# Reading a minibinder's interface with a family 13 glycosyl hydrolase

We start with a 93-residue minibinder that lays a strand alongside a strand of its target and rests a helix against a target helix. That target is a glycosyl hydrolase family 13 catalytic domain-containing protein from Actinomycetota.

Target: MADFGYDVSDYCDVDPIFGTLEDFDCLVAEVHRLGMRLLIDLVPNHSSSEHEWFVDSRSSMDSDKRGFYHWRDPSQNGGPPNNWVSHFGGSAWTFDELTEQYYLHLFLPEQPDLNWNNPNVVKEFDNILKFWLARDVDGFRIDVAQGLVKICLWLTIRLGSLS

Starting design: MYYFKRSNDNIEVEAYEDEDGSPVYLTFLLSNGLPIVIEASPALVKKFFKAFGKEIVKNGKPYISLADITKALQKIFKKKGYDPSSSSKKRKR

Structure prediction before any mutation:
Amino acid sequence: MADFGYDVSDYCDVDPIFGTLEDFDCLVAEVHRLGMRLLIDLVPNHSSSEHEWFVDSRSSMDSDKRGFYHWRDPSQNGGPPNNWVSHFGGSAWTFDELTEQYYLHLFLPEQPDLNWNNPNVVKEFDNILKFWLARDVDGFRIDVAQGLVKICLWLTIRLGSLS
Amino acid sequence: MYYFKRSNDNIEVEAYEDEDGSPVYLTFLLSNGLPIVIEASPALVKKFFKAFGKEIVKNGKPYISLADITKALQKIFKKKGYDPSSSSKKRKR
């Protein structure tokens, strides 16, 4: 596990050390019986590098999951596609030797950024929301600060690509 | 604003109150899963941390299970003096 709760490797499960989905359902039922509400906190900016989507995406340039992440060719000198810096310092791009492309991570290299322009990413997250709603969660809390950072950096990409 | 935090290797529990008296949240950061948030009152938060005076240890590492959270809530409500109807509000996008 690379990061405590922030690099999700399976969006539709509970780690066995904490219990089962049945234990989760019992918690939700008890929270509701006590007149309270339970939310799921989502971090949709990136996935774990251990998530099956990224493992598949990295395996081949022809992967059905290639477009789930941002892959770019090296620049002329073999370095990153641009001069973007990760929130934790260093380049926001990490080189993958198997496919000889860089992938984007605005945070840790273990946290590859999801490509929200891909409708299949949108579809997968819709399925994740439905999974938890079917288990009677009351809603979701989305980290607006991460969303705001992504929007700001996205505008920088567009301006940088015009230069 | 009220802020209270306790953490160990496999869980971070925190609570804070918005300045307008909005609900305080108990946030449980569970490894490999999405974090869960329970809307609570400041009184519930204080009773929750009192009920978990000792960490539960498994295989030499402290942890808290979903069943432990359920039992803690049940224990708090068994004792008179908590009112779950005070200042609770759901948040989502």
């Amino acid at each position: 596990m690379a990061d405590f709760g922030y690099d999700v490797s399976d969006y539709c499960d509970v780690d066995p050390i904490f219990g089962t989905l049945e234990d989760f359902d019992c918690l939700v039922a008890e929270v509701h019986r006590l007149g309270m509400r339970l939310l799921i906190d989502l971090v949709p900016n990136h996935s774990s590098s251990e998530h099956e989507w990224f493992v598949d995406s990295r395996s081949s340039m022809d992967s059905d999951k290639r477009g789930f992440y941002h892959w770019r060719d090296p620049s002329q000198n073999g370095g990153p596609p641009n001069n973007w810096v990760s929130h934790f310092g260093g380049s926001a791009w990490t080189f993958d030797e198997l496919t000889e492309q860089y992938y984007l991570h605005l945070f840790l290299p273990e946290q590859p950024d999801l490509n929200w322009n891909n409708p299949n990413v949108v579809k997968e997250f819709d399925n994740i929301l439905k999974f938890w709603l079917a288990r009677d969660v009351d809603g979701f809390r989305i980290d607006v600060a991460q969303g705001l950072v992504k929007i700001c950096l996205w505008l920088t990409i567009r301006l940088g690509s015009l230069s | 604003m009220y802020y209270f935090k306790r953490s160990n290797d496999n869980i971070e529990v925190e609570a804070y109150e918005d300045e307008d008296g909005s609900p305080v949240y108990l946030t449980f950061l569970l490894s490999n899963g999405l974090p869960i948030v329970i809307e609570a009152s400041p009184a519930l938060v204080k009773k929750f941390f009192k009920a978990f005076g000792k960490e539960i240890v498994k295989n030499g590492k402290p942890y808290i299970s979903l069943a432990d959270i359920t039992k803690a809530l049940q224990k708090i409500f068994k004792k008179k003096g908590y009112d779950p109807s005070s200042s609770s509000k759901k948040r989502k996008r």

Every structure and binding outcome here is computed from a modelled interface, not measured.

The binder's Pro35, Val37 and Glu39, in and just before strand 4, pair backbone to backbone with the target's Asp41, Leu39 and Arg37. Between them, binder Ile36 and Ile38 meet hydrophobic side chains, while helix 2 covers target Phe24, Leu27 and Glu30. This is our first working design.

## 1. Y16F, L73R, P84I

In helix 2, Leu73 rests on target Met36. Tyr16 in strand 2 and Pro84 in a loop only graze target Arg141 and Leu34. The prediction is that these mutations leave the binder binding far less tightly. No reliable pose emerges. A charge at a hydrophobic contact may be responsible, but we cannot separate the mutations.

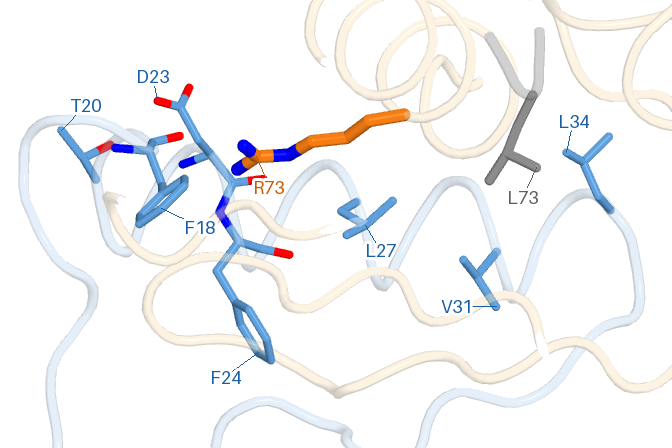
L73R laid onto the earlier pose near target Phe24, Leu27, Val31 and Leu34, with the old side chain gray, the new orange and the target blue. Throughout, dashed lines are the polar contacts of just the one model drawn; only those that persist from model to model count as bonds in the text.

## 2. L34M

The binder's Leu34, in the loop before strand 4, touches target Ile40 and Trp132. Where L34M is made, predicted affinity is roughly preserved, and we keep leucine. The pose shifts, and methionine holds both partners while reaching target Tyr11. One hydrophobic side chain apparently stands in for another.

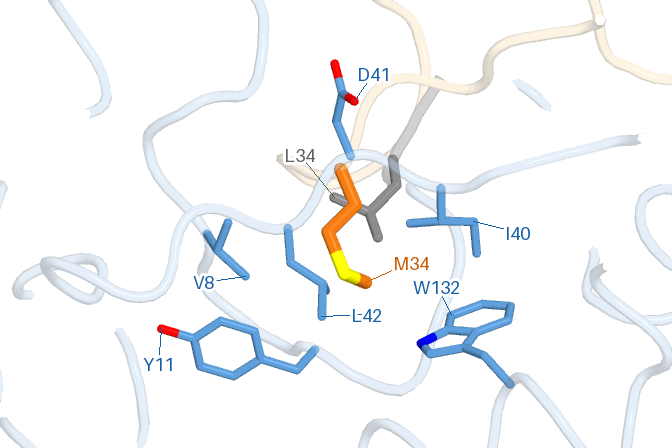
L34M with target Tyr11, Ile40 and Trp132.

## 3. S31H, I69M, Q74Y

Loop residue Ser31 brushes target Met1 and Phe18, while Ile69 and Gln74 in helix 2 meet target Leu27 and Glu30. With these mutations, computed affinity falls. Each adds bulk or length, so crowding is plausible, but there is no dependable pose to inspect.

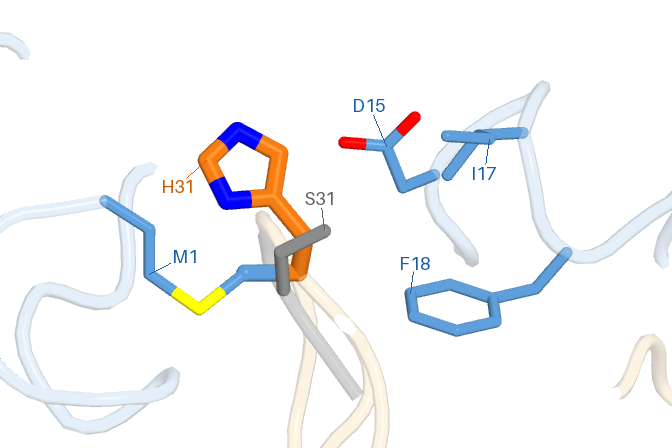
S31H with target Met1, Asp15, Ile17 and Phe18.

## 4. T70F

Thr70, in helix 2, lies against target Glu30. If T70F is engineered in, the target is expected to find the binder a looser partner. The variant cannot be placed confidently. Perhaps the ring is too large to fit between the helices.

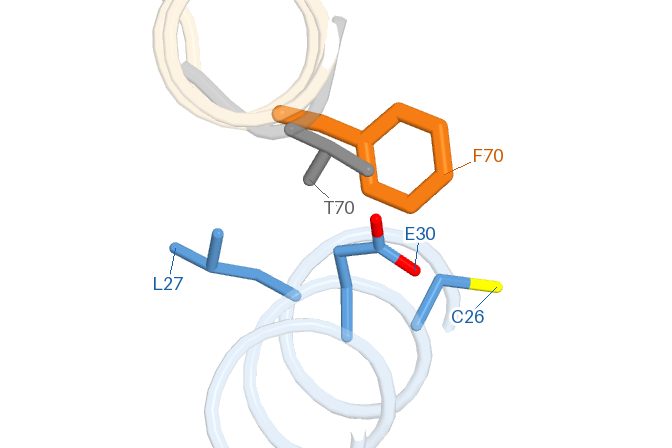
T70F with target Cys26, Leu27 and Glu30.

## 5. G33Q

Gly33, in the loop between strands 3 and 4, has no steady partner. The G33Q variant is predicted to be a far better binder, and it becomes the working design.

Glutamine hydrogen-bonds to the backbone of target Asp13 and Asp15 and leans on Phe18. Elsewhere, binder Tyr25, Pro35 and Ile36 pick up target Trp154, Gly5 and Phe24. The amide probably anchors the loop, which glycine, having no side chain, cannot do in this way.

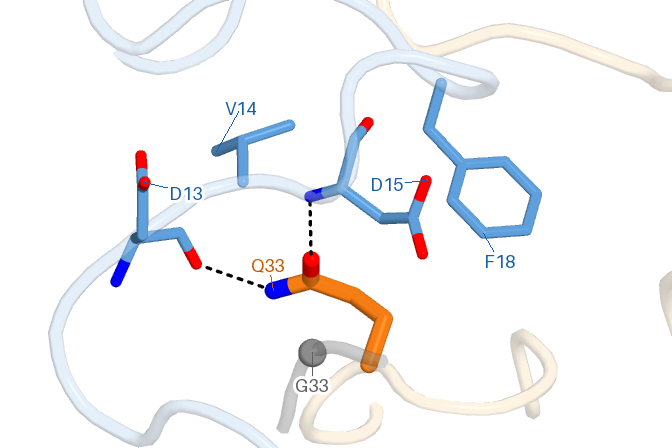
G33Q with target Asp13, Val14, Asp15 and Phe18.

## 6. Y25W, L34E, E39L

Tyr25 in strand 3 touches target Cys152 and Trp154. Binder Leu34 now nestles among target Val8, Tyr11, Ile40 and Leu42, and Glu39 pairs with target Arg37. As modelled, these mutations leave the binder holding on less tightly.

Trp25 loses tyrosine's contacts and Glu34 lets go of target Leu42, although Leu39 keeps the backbone pairing. Putting a carboxylate in a hydrophobic pocket is one likely cost.

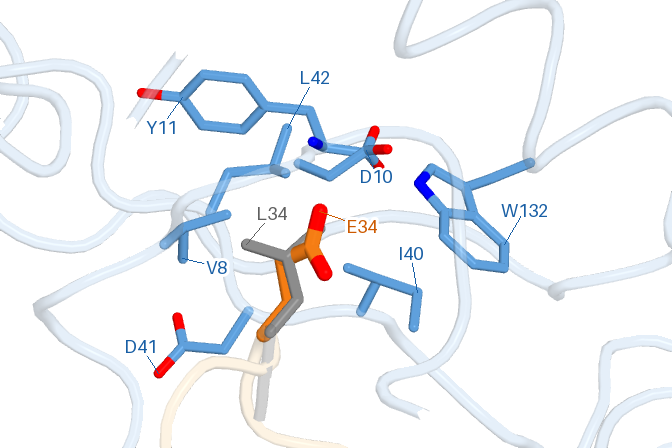
L34E with target Val8, Tyr11, Ile40 and Leu42.

## 7. S22Q, N32T, E39Q

In the binder's loops, Ser22 has no steady contact and Asn32 skims target Asp7, Val8, Ser9 and Asp15. Glu39 lies along target Arg37. Where these mutations are made, predicted affinity slips.

The pose shifts, Thr32 finds no partner and Gln39 keeps only its backbone bond. Binder Gln33 also loses its bond to target Asp15, so a loosened loop may contribute.

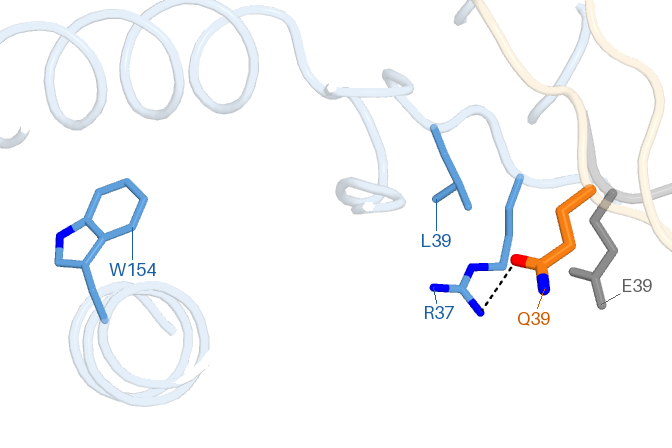
E39Q with target Arg37, Leu39 and Trp154.

## 8. N32G, Q33N, V37I

Asn32 is only lightly engaged, Gln33 grips the target backbone, and Val37 in strand 4 meets target Leu39 and Arg141. With these mutations, modelled affinity stays about where it was, and we do not carry them forward.

Asn33 keeps the bond to target Asp15 but loses Asp13. Gly32 bonds to the backbone of target Ser9, and Ile37 reaches target Asp41, so gains may offset losses.

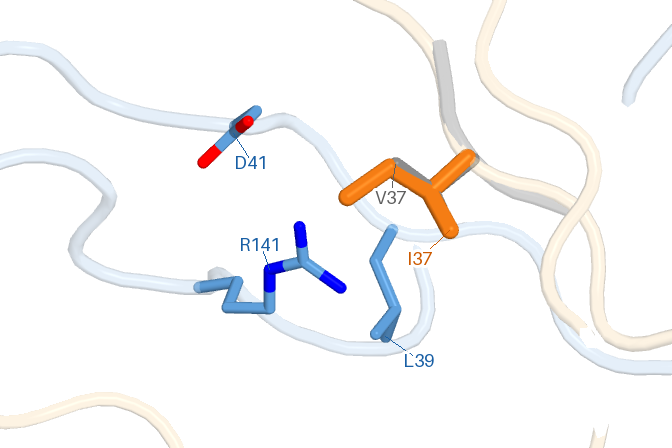
V37I with target Leu39, Asp41 and Arg141.

## 9. L34I, E39F, A51L

Binder Leu34 fills its pocket, Glu39 rests on target Arg37, and Ala51 in helix 1 makes no lasting contact. If these mutations go in, the target is predicted to find a looser partner.

Ile34 keeps the pocket contacts and Leu51 gains none. Phe39 retains the backbone bond but loses the packing against Arg37, a possible cause that this variant does not isolate.

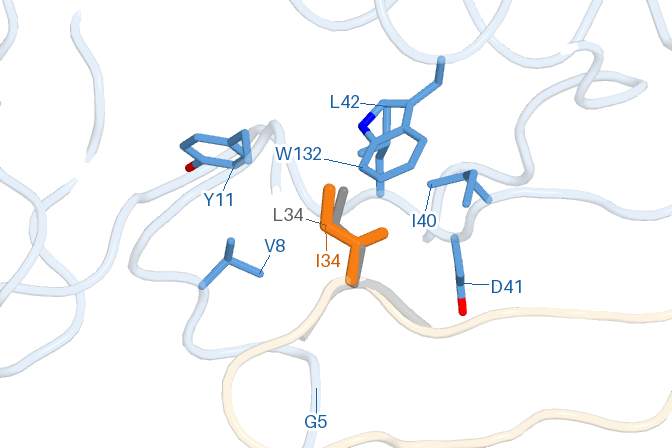
L34I with target Val8, Tyr11, Ile40 and Leu42.

## 10. L29Y, A67K, F77R

Leu29 in strand 3 touches target Phe4 and Tyr6. In helix 2, Ala67 has no steady partner and Phe77 meets the target's Leu34. This variant is computed to be a better binder, and all three mutations join the working design.

Lys67 forms a salt bridge with target Asp23. Tyr29 keeps only Phe4, while Arg77 touches target Leu34 and Arg33 despite the latter's like charge. The salt bridge is an attractive explanation, but the credit belongs to the set.

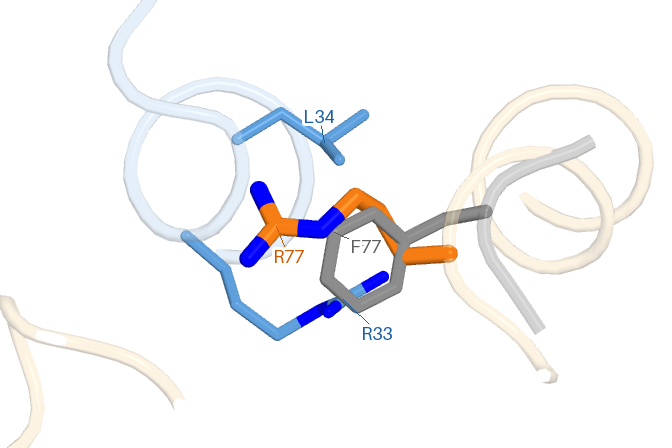
F77R with target Arg33 and Leu34.

## 11. N10Y, Q33R, E39D

Loop residue Asn10 grazes target Phe4, Ile17 and Phe18. Gln33 bonds to the backbone of target Asp15, and Glu39 now has a salt bridge with target Arg37. We expect from the model that these mutations leave binding far weaker.

Asp39 keeps the bridge, and Tyr10 has no steady contact. Arg33 lies along the target loop without the backbone bond, and binder Asn32 loses its own bond to Asp15. Losing those anchors may outweigh bringing a positive charge to an acidic loop.

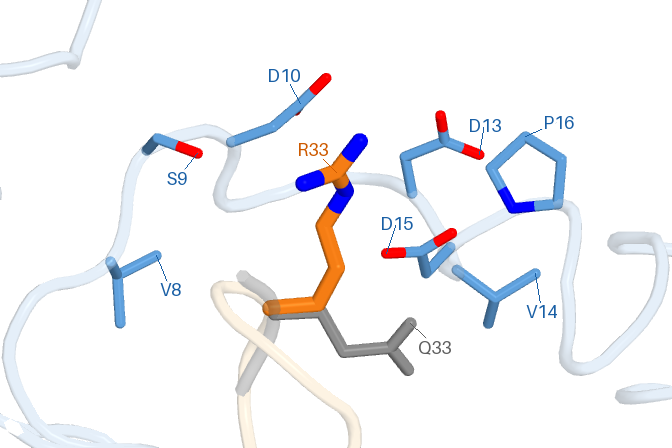
Q33R with target Asp10, Asp13, Val14 and Asp15.

## 12. Y3I, N32G, I36E

Tyr3 in strand 1 has no steady contact, Asn32 bonds to target Asp15, and Ile36 in strand 4 sits on target Phe24 and Leu38. Where these mutations are made, predicted affinity drops sharply.

Gly32 loses its bond, Glu36 hardly touches the hydrophobic patch, and binder Arg77 disengages. The cost of burying a charge makes I36E a reasonable suspect.

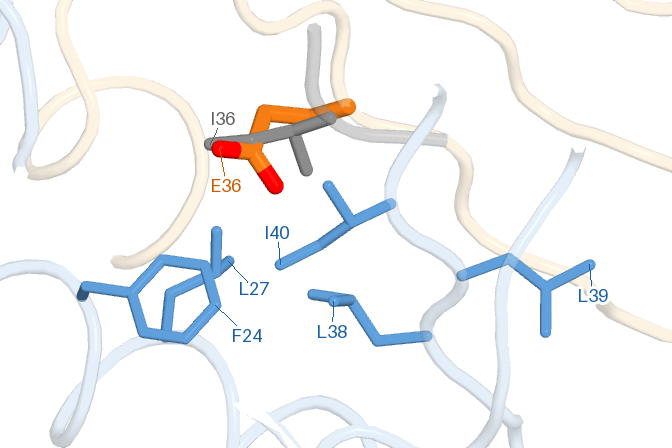
I36E with target Phe24, Leu38 and Ile40.

## 13. L30F

Leu30 in strand 3 bonds through its backbone to target Gly5 and touches Phe18. With L30F, computed affinity stays about level, so leucine remains. The ring keeps both contacts, but binder Leu66 stops packing against Phe18, suggesting that the extra bulk brings no net gain.

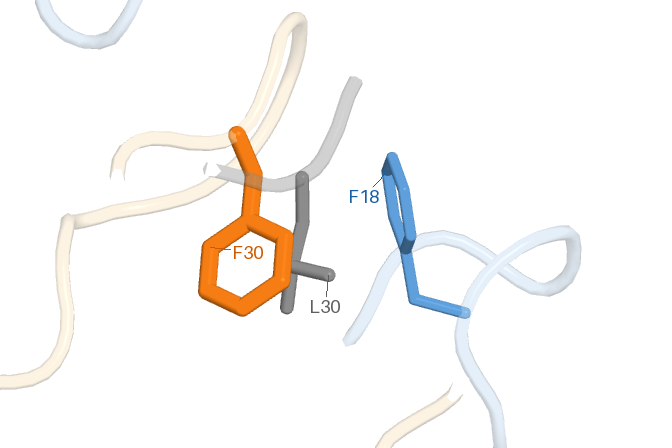
L30F with target Phe18.

## 14. I36S, V37M, T70R

Ile36 covers target Phe24 and Leu38, Val37 meets target Leu39 and Arg141, and Thr70 touches target Leu27 and Glu30. If these mutations are engineered in, the target is expected to find a much looser partner.

Ser36 scarcely reaches the patch, Met37 loses its packing on Leu39, and Arg70 trades Leu27 for Cys26. The binder loop's bonds to target Asp15 also go. Again a polar residue at 36 accompanies a large loss, though never on its own.

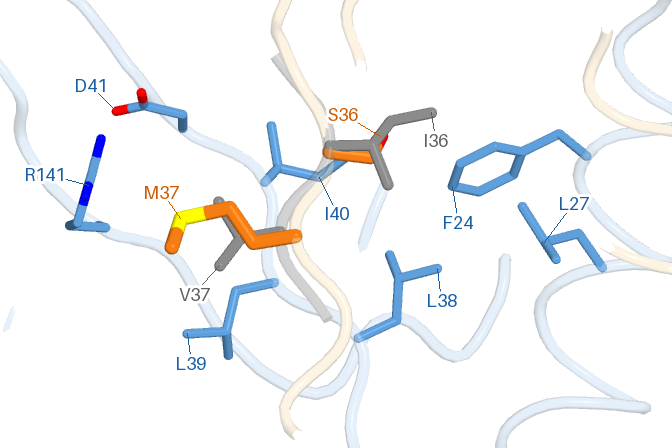
V37M and I36S with target Phe24, Leu38, Leu39 and Arg141.

## 15. N32H, L44V, Y63A

Asn32 bonds to target Asp15, Leu44 in helix 1 touches target Met36, and loop residue Tyr63 meets target Ile17. This variant is predicted to bind about as well as the working design, which we retain.

His32 makes backbone bonds with target Asp7 and Ser9, Val44 still reaches Met36, and Ala63 loses Ile17. These changes may simply cancel.

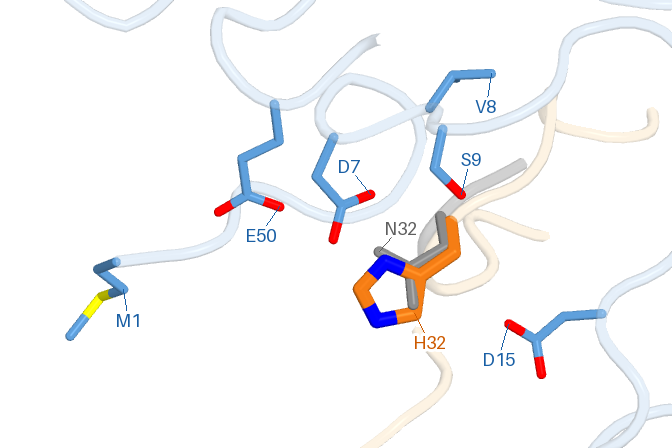
N32H with target Asp7, Ser9 and Asp15.

## 16. S31E

Ser31, just after strand 3, rests on target Phe4. As modelled, S31E leaves the binder binding about as tightly, and we keep serine. Glutamate holds the same contact, perhaps with its charge facing water.

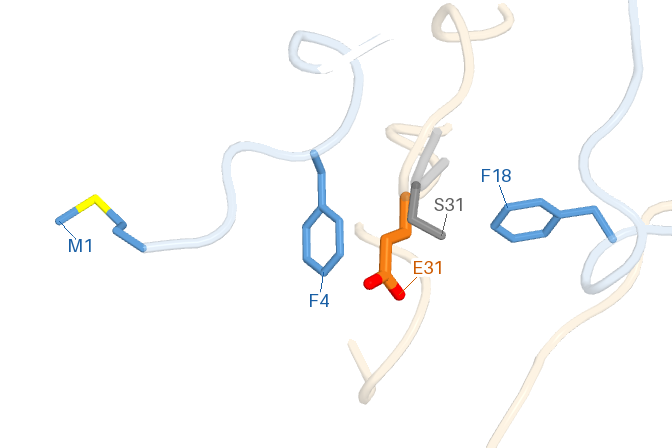
S31E with target Met1, Phe4 and Phe18.

## 17. N32G

Here Asn32, with its hydrogen bond to target Asp15, changes alone. Where N32G is made, predicted affinity is essentially preserved, and asparagine stays. Glycine merely brushes target Asp10, so that bond seems dispensable. This strengthens our suspicion of I36E in variant 12.

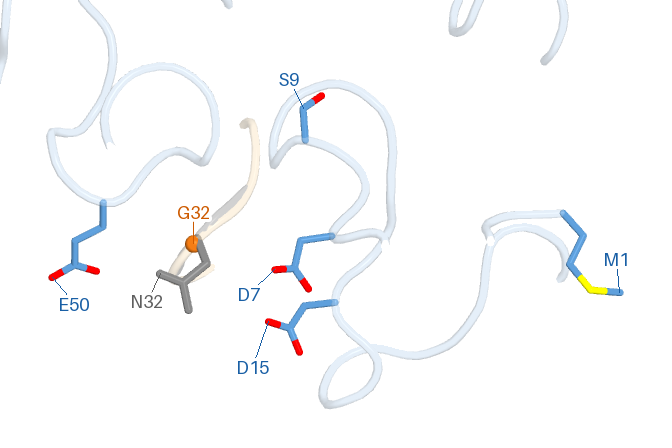
N32G with target Asp7, Ser9 and Asp15.

## What this target wants

The best design carries L29Y, G33Q, A67K and F77R. Its interface is confidently modelled, and it is predicted to bind far better than the start.

Final design: MYYFKRSNDNIEVEAYEDEDGSPVYLTFYLSNQLPIVIEASPALVKKFFKAFGKEIVKNGKPYISLKDITKALQKIRKKKGYDPSSSSKKRKR

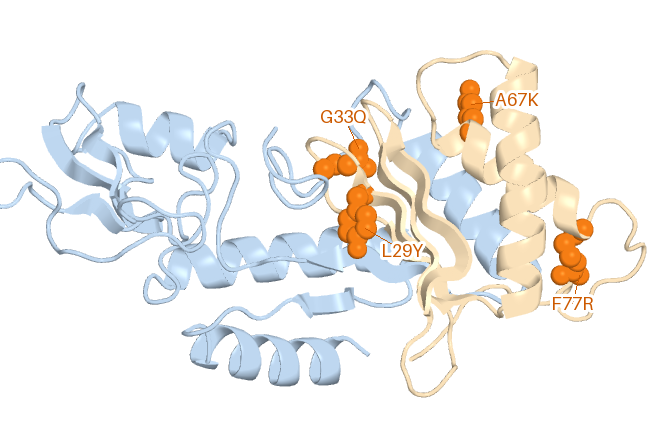
The final complex, with the target pale blue, the binder pale orange and side chains that differ from the start as orange spheres.

The predictions favor backbone pairing through binder positions 35, 37 and 39, supported by hydrophobic side chains at 34 and 36. Their clearest preference is for glutamine over glycine at 33, where an amide can bond to the target's backbone around Asp15. An acid seems useful at binder position 39, opposite target Arg37, as does lysine at 67, opposite target Asp23, although neither is tested alone. Binder positions 30, 31 and 32 each tolerate some change.

The predictions argue against phenylalanine at 70. With less certainty, because other mutations come along, they also discourage charge at 34 or 73, polar residues at 36 and arginine at 33.